# Binder mutations against an HTH arsR-type domain-containing protein

The target was an HTH arsR-type domain-containing protein from Pseudomonadota.

Target sequence: MDEIFSKCDEATKFLKSFSNQNRLIILCCILDQKRNVTEITQLTGLPQASVSNQLALLRENKLIDCEKRHRERLYYIADPRVLEIMQLLHKFFCQ

Starting minibinder sequence: SDEEELERVIREFLQRIRREAESLGLTEEDIEAFLDFFTLLINFYIKKLRTEGLAKNGQDEIRKVQEFLEAAEKIFKILFRPIIEQ

Modelled complex:
């Protein structure tokens, strides 16, 4: 009982990361290619402050991460469940 | 009508998700959160189909939504894989 409730709460928090259309679009941008904030901003058309805030939230929850390459940070999907889910959603939302 | 059929297809999917969530012992609060999530995704996809003209007619729209619902059900299984496999 308690183990099920704990995993359900974690799953619900995980799902809320996808409950925002802008976060879905951001995840689409980095599904097949690592990208920096400028590229994501250009591809999504969202304000850079909004992109930066949403990337920070996704990274804080460990769904994405970044790596340093030259003088920029490249974001990528770090959670295997997010990757698997976005691969399922790709043909419906990302094209 | 095609709209009535689309609504029925969506309702039956959500009822199936509810039954699966109940069988796993989820609380009503968690079940409603999952139903809201799937409803949001379904509405996003339908909006995309209509605004981009991706469906030829109402029957084609229903078929594309059904394909999406099949993929969406896999999301549920990915999220609860450890519990389901126990």
């Amino acid at each position: 009982m308690d183990e099920i409730f704990s995993k359900c709460d974690e799953a619900t928090k995980f799902l809320k990361s996808f409950s925002n259309q802008n976060r879905l679009i951001i995840l689409c941008c980095i599904l097949d290619q690592k990208r920096n904030v400028t590229e994501i901003t250009q591809l999504t058309g969202l304000p850079q402050a909004s992109v930066s805030n949403q990337l920070a939230l996704l990274r804080e929850n460990k769904l994405i991460d970044c790596e340093k390459r030259h003088r920029e940070r490249l974001y990528y999907i770090a959670d295997p469940r997010v990757l698997e889910i976005m691969q399922l959603l790709h043909k419906f939302f990302c094209q | 009508s095609d709209e009535e059929e689309l609504e029925r297809v969506i309702r039956e999917f959500l009822q199936r998700i509810r039954r699966e969530a109940e069988s796993l012992g989820l609380t009503e609060e968690d079940i409603e959160a999952f139903l809201d999530f799937f409803t949001l995704l379904i509405n996003f996809y339908i909006k995309k189909l209509r605004t981009e003209g991706l469906a030829k007619n109402g029957q084609d729209e229903i078929r594309k939504v059904q394909e999406f619902l099949e993929a969406a059900e896999k999301i549920f299984k990915i999220l609860f894989r450890p519990i389901i496999e126990q």

All structures and binding changes described here were predicted by computation, not measured.

## F37M

The first candidate carried F37M, in the binder's second helix, and predicted affinity rose. Phe37 had rested against target Leu15 and Phe18. Methionine kept Leu15, gave up Phe18 and reached Thr12 and Lys16, while binder Leu41 lost touch with target Phe93. A flexible nonpolar chain may follow this helical surface more easily than a rigid ring. The candidate became the working design.

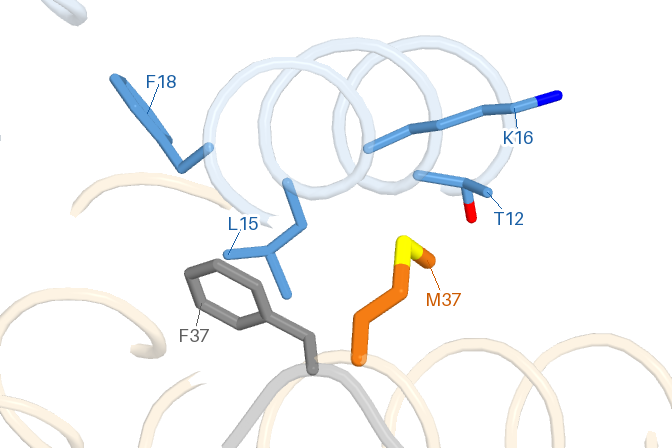
F37M is shown with the old side chain in gray, the new one in orange, and target Thr12, Leu15, Lys16 and Phe18 in blue. In every panel, a dashed line is a polar contact in that particular model; some don't hold up in repeat predictions, and the text doesn't count them.

## D30A/F68L

With D30A/F68L added, the design was predicted to bind more tightly. Both positions kept their target partners: Cys8 for residue 30, and Phe92 and Phe93 for residue 68 in the third helix. Binder Thr27 gained target Cys8 and binder Ala33 gained Thr12 and Leu15, although binder Phe34 and Met37 shed contacts. Removing the carboxylate may have let the second helix settle closer, but neither mutation was tested alone. Both were carried forward.

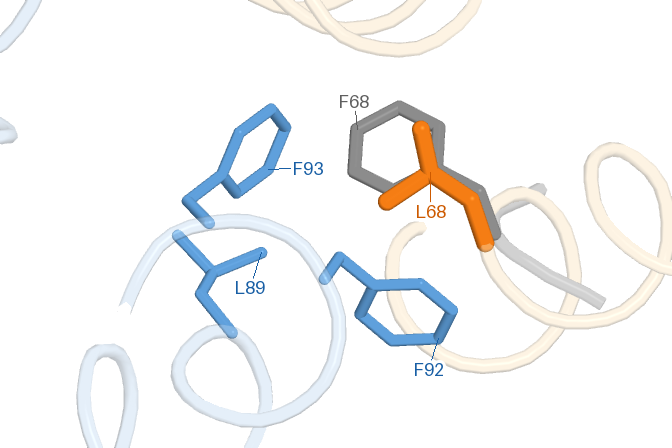
F68L is shown beside target Leu89, Phe92 and Phe93.

## F44I/L68V

F44I/L68V left predicted affinity about the same. Ile44 retained target Gln21 and Phe93 but no longer reached Leu24, and Val68 held Phe92 without Phe93. Binder Ala71 also parted from target Phe92. This patch apparently tolerated smaller hydrophobic side chains, but the pair offered no advantage and was not kept.

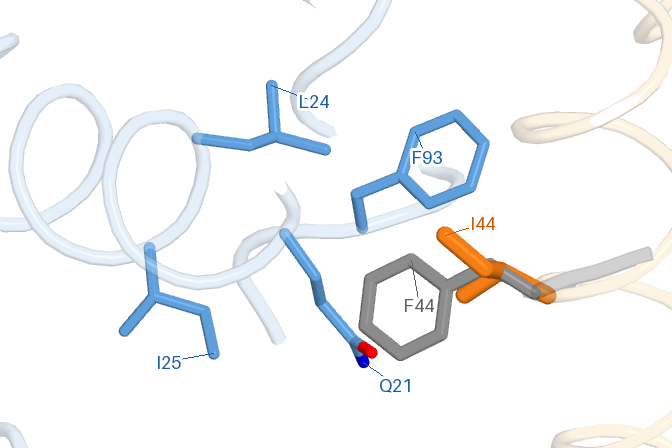
F44I appears with target Gln21, Leu24, Ile25 and Phe93.

## L68E

Predicted affinity fell sharply with L68E. Leucine had lain against the rings of target Phe92 and Phe93, whereas the glutamate variant could not be placed reliably on the target. A likely cause is the cost of stripping water from a carboxylate in an aromatic patch that cannot compensate its charge. Leu68 stayed.

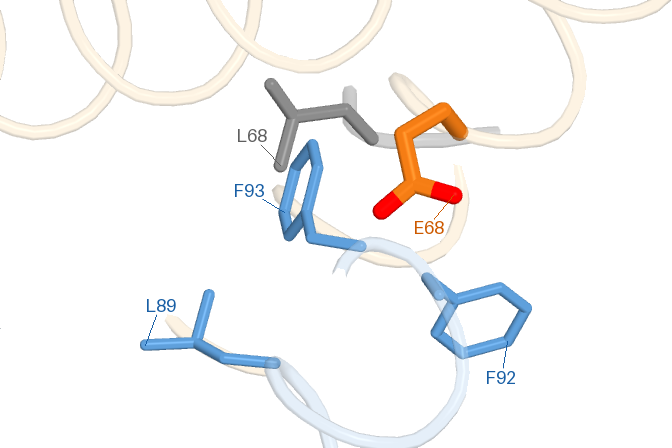
L68E is drawn with target Leu89, Phe92 and Phe93.

## I75F

The I75F candidate was predicted to bind far more weakly. Ile75, in the third helix, had fitted against target Ile85 and Leu89, and with phenylalanine no dependable binding arrangement emerged. Since both side chains are hydrophobic, the trouble probably lay in the size or shape of the ring. The mutation was dropped.

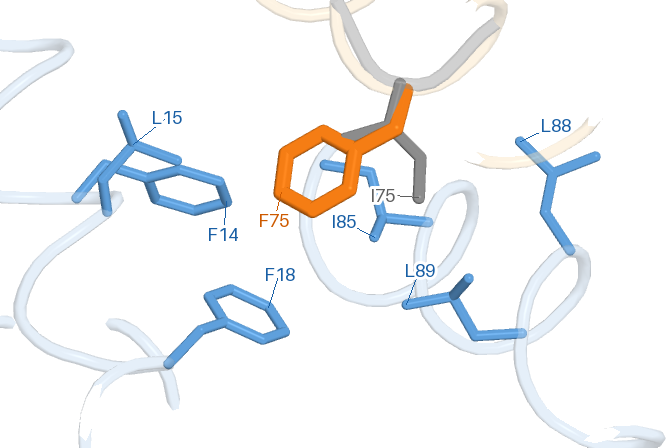
I75F is shown among target Phe14, Leu15, Phe18, Ile85, Leu88 and Leu89.

## A33W

A33W, in the second helix, brought a large fall in predicted affinity. The alanine methyl group had touched target Thr12 and Leu15, while tryptophan met Thr12 and Lys16. Binder Phe34 gained target Ala11, but binder Thr27 lost Cys8. The indole may have been too bulky to preserve the close approach of the helices, and Ala33 was retained.

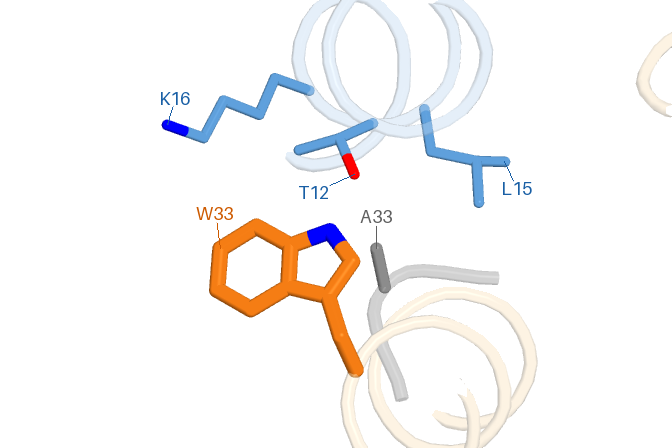
A33W appears beside target Thr12, Leu15 and Lys16.

## F44M/L79V

Predicted affinity rose with F44M/L79V. Met44 preserved the ring's contacts with target Gln21, Leu24 and Phe93, while Val79 kept Phe14 and Leu15 but released Ile85. Elsewhere, binder Leu40 reached target Asn20, and binder Pro82 formed a backbone hydrogen bond to target Lys7. These gains suggest that slimmer side chains let the binder seat itself better, though the two contributions could not be separated. Both mutations entered the working design.

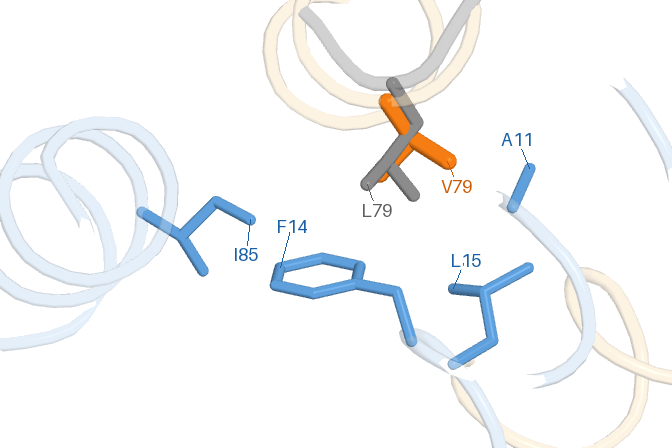
L79V is shown with target Ala11, Phe14, Leu15 and Ile85.

## A30K/Q86M

The A30K/Q86M candidate was predicted to bind much more weakly. Lys30 still touched target Cys8 and formed a salt bridge with Asp9, but lacked alanine's backbone hydrogen bond to Thr12. Binder Thr27 lost target Phe5 and Cys8, and binder Ala33 lost Thr12. At the binder's C terminus, Met86 traded a glancing contact with target Lys7 for packing against Ile4. The long lysine may have disturbed more than its salt bridge repaid, although it was not tested alone. Neither mutation was kept.

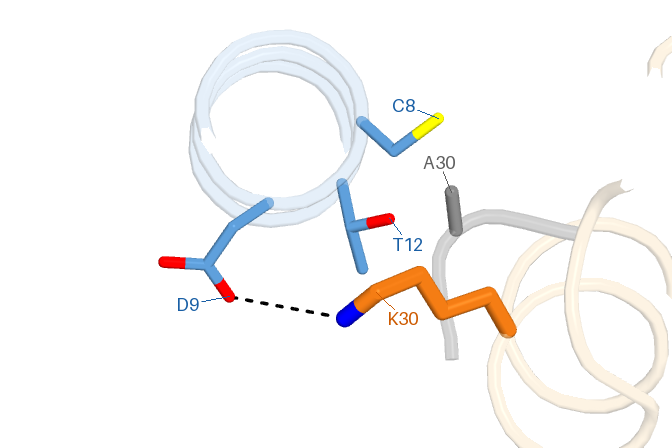
A30K is drawn beside target Cys8, Asp9 and Thr12.

## E29N

E29N made no appreciable difference to predicted affinity. Glutamate and asparagine alike only grazed target Thr12, so the charge at this peripheral position in the second helix seemed to matter little. The working design kept Glu29.

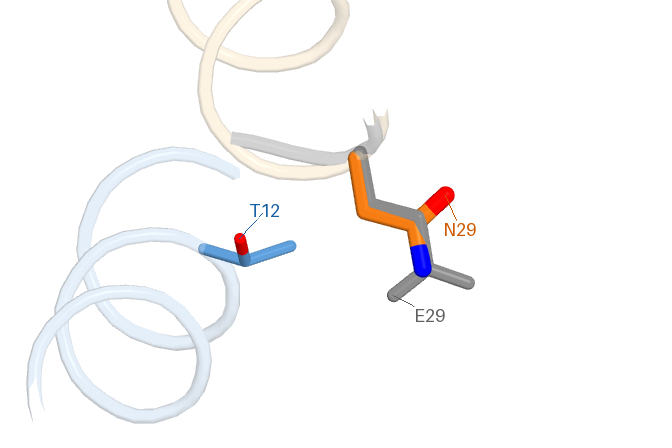
E29N is shown near target Thr12.

## A33E/Y45F

Predicted affinity held steady with A33E/Y45F. Glu33 kept target Thr12 and Leu15 and also lay against Lys16, while binder Ala30 lost its hydrogen bond to Thr12. Phe45 met target Phe92 and Phe93 as tyrosine had, suggesting that the hydroxyl was dispensable. Position 33 could thus accept a longer, flexible polar chain, at least in this pairing, which was not adopted.

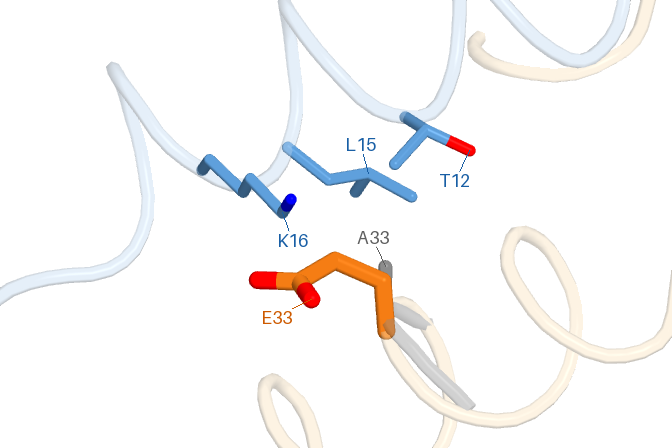
A33E appears with target Thr12, Leu15 and Lys16.

## E67Y

With E67Y, in the third helix, the design was predicted to bind about as tightly as before. Tyrosine maintained the contact with target Phe92 but gave up glutamate's salt bridge to Lys91. Either that ion pair contributed little, as is common near solvent, or the ring made up for it. Glu67 remained.

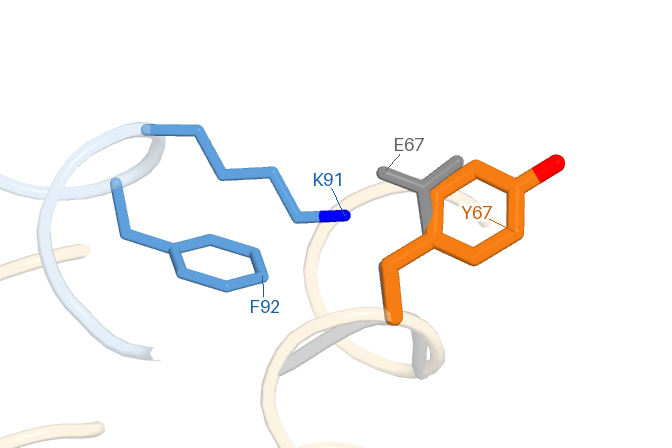
E67Y is shown beside target Lys91 and Phe92.

## M44R/I75V

M44R/I75V left predicted affinity essentially unchanged. Arg44 lost target Leu24 but stayed against Gln21 and Phe93, adding a hydrogen bond to Gln21. Val75 preserved isoleucine's contacts with target Ile85 and Leu89. Binder Phe38 gained target Leu89, while binder Ala30, Met37 and Leu40 each gave up an interaction. Gains and losses may have balanced, and the working design stood.

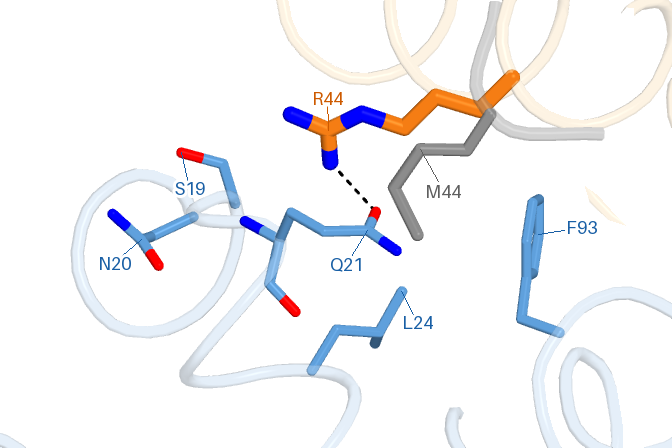
M44R is drawn with target Ser19, Asn20, Gln21, Leu24 and Phe93.

## L40H/Y45Q

The L40H/Y45Q candidate roughly matched the working design in predicted affinity. Leu40 had leaned on Asn20 in a target loop, whereas histidine merely brushed Ser19 and Gln21. Gln45 kept target Phe93 but lost Phe92, and binder Ala71 also lost Phe92, while binder Ile75 gained target Leu88. Both mutated sites appeared to tolerate polar side chains, but neither change was carried forward.

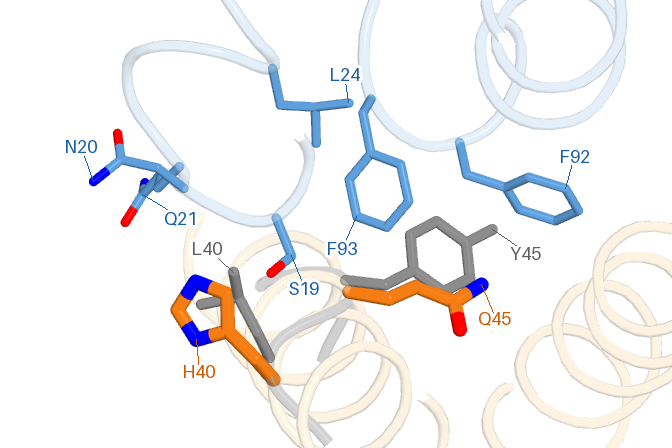
L40H and Y45Q are shown with target Ser19, Asn20, Gln21, Leu24, Phe92 and Phe93.

## L40V

Predicted affinity scarcely moved with L40V. The shorter valine lost target Asn20 and found no consistent partner, and binder Met37 parted from target Leu15. The contact between position 40 and the target loop therefore seemed expendable. Leu40 was left in place.

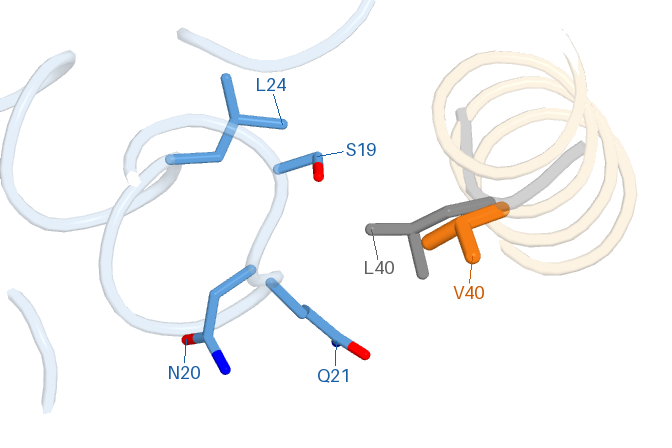
L40V appears near target Ser19, Asn20, Gln21 and Leu24.

## Y45I/K74I

Y45I/K74I was also neutral for predicted affinity. Ile45 took over tyrosine's contacts with target Phe92 and Phe93, and Ile74 lay against Leu88 as lysine had. Binder Glu67 lost its salt bridge to target Lys91, and binder Ala71 lost Phe92. Apparently neither the ring at 45 nor the charge at 74 was essential. The pair was set aside.

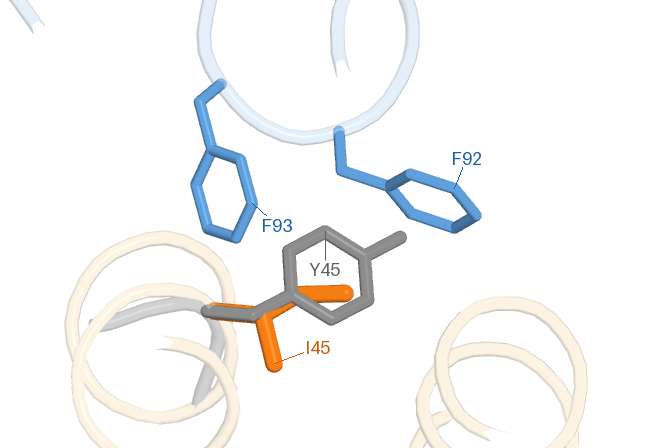
Y45I is shown beside target Phe92 and Phe93.

## A33L

The A33L candidate was predicted to bind more weakly. Leucine added target Lys16 to alanine's partners, Thr12 and Leu15. However, binder Ala30 lost its hydrogen bond to Thr12, and farther along the helix Leu40 and Met44 lost target Asn20 and Leu24, respectively. Given the results with tryptophan and glutamate, nonpolar bulk may displace this helix more than a flexible acidic chain lying beside target Lys16. Alanine stayed.

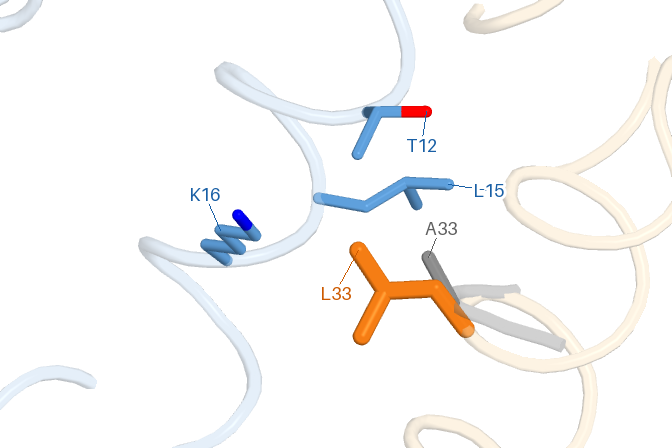
A33L is drawn with target Thr12, Leu15 and Lys16.

## E29T/A30Y

With E29T/A30Y, predicted affinity fell steeply. Thr29, like glutamate, only skimmed target Thr12. Tyr30 spread from target Cys8 onto Ala11 and Leu15, but the backbone hydrogen bond to Thr12 disappeared, as did binder Pro82's hydrogen bond and packing with target Lys7. Because position 29 had already tolerated a mutation, crowding by tyrosine was the likelier cause. Both mutations were discarded.

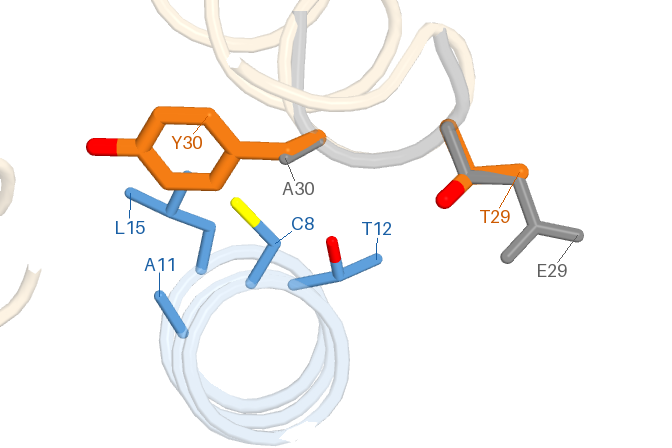
A30Y and E29T appear with target Cys8, Ala11, Thr12 and Leu15.

## K74F/I75L

K74F/I75L produced a design predicted to bind far more weakly. Lys74 had touched target Leu88, and Ile75 had touched Ile85 and Leu89, but the new complex was too uncertain for its contacts to be read. Leucine branches farther from the backbone than isoleucine or valine and may have fitted poorly, though the ring at 74 could also have been responsible. Neither was retained.

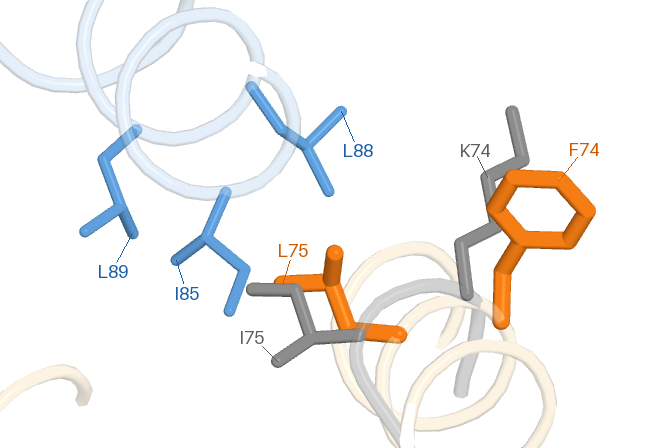
I75L and K74F are shown with target Ile85, Leu88 and Leu89.

## I75E

Predicted affinity fell greatly with I75E. Isoleucine's fit against target Ile85 and Leu89 gave way to a complex with no trustworthy geometry. Glutamate would bring a charge onto a hydrophobic surface, close to the like charge of target Glu84, which plausibly explains the loss. The working design kept Ile75.

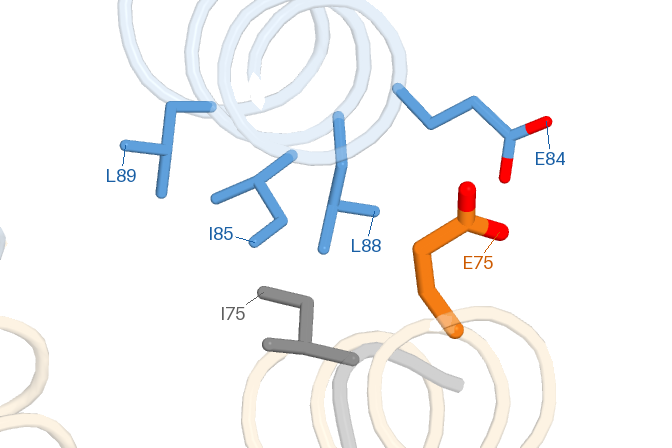
I75E is drawn beside target Glu84, Ile85, Leu88 and Leu89.

## The final design and what the target favors

The best design overall was the one reached with F44M/L79V. It carried D30A/F37M/F44M/F68L/L79V and was predicted to bind far more tightly than the starting binder.

Final sequence: SDEEELERVIREFLQRIRREAESLGLTEEAIEAFLDMFTLLINMYIKKLRTEGLAKNGQDEIRKVQELLEAAEKIFKIVFRPIIEQ

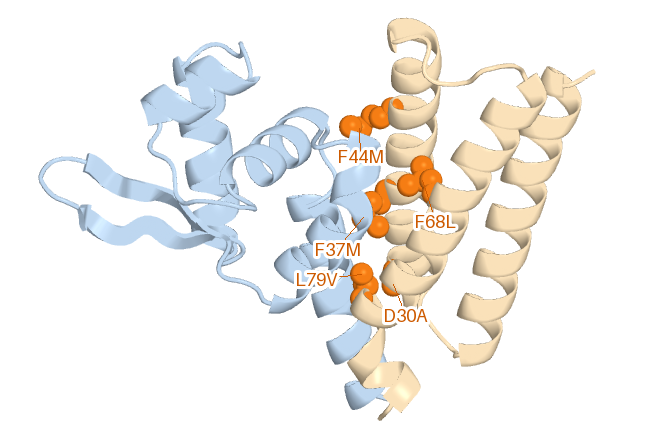
The final complex is shown with the target in pale blue, the binder in pale orange, and the side chains that differ from the start as orange spheres.

The predictions favored two binder helices presenting compact or flexible hydrophobic side chains. In the second helix, Ala30 and Ala33 lay close against the target's Cys8, Thr12 and Leu15 surface. In the final complex, binder Met37 covered target Leu15, Phe18 and Ser19, and binder Met44 spanned Gln21, Leu24 and Phe93. In the third helix, the preference was for a nonpolar residue such as leucine at 68 against target Phe92 and Phe93, and a beta-branched isoleucine or valine at 75 against target Ile85 and Leu89. Valine sufficed at 79, against target Phe14 and Leu15.

Binder positions 29, 40, 45 and 67 were forgiving of the mutations tried. The predictions argued against glutamate at 68 or 75, phenylalanine at 75, bulky hydrophobic residues at 33 and, on the evidence of paired mutations, large side chains at 30. Where the helices came closest, keeping side chains small served predicted affinity better than reaching for extra contacts.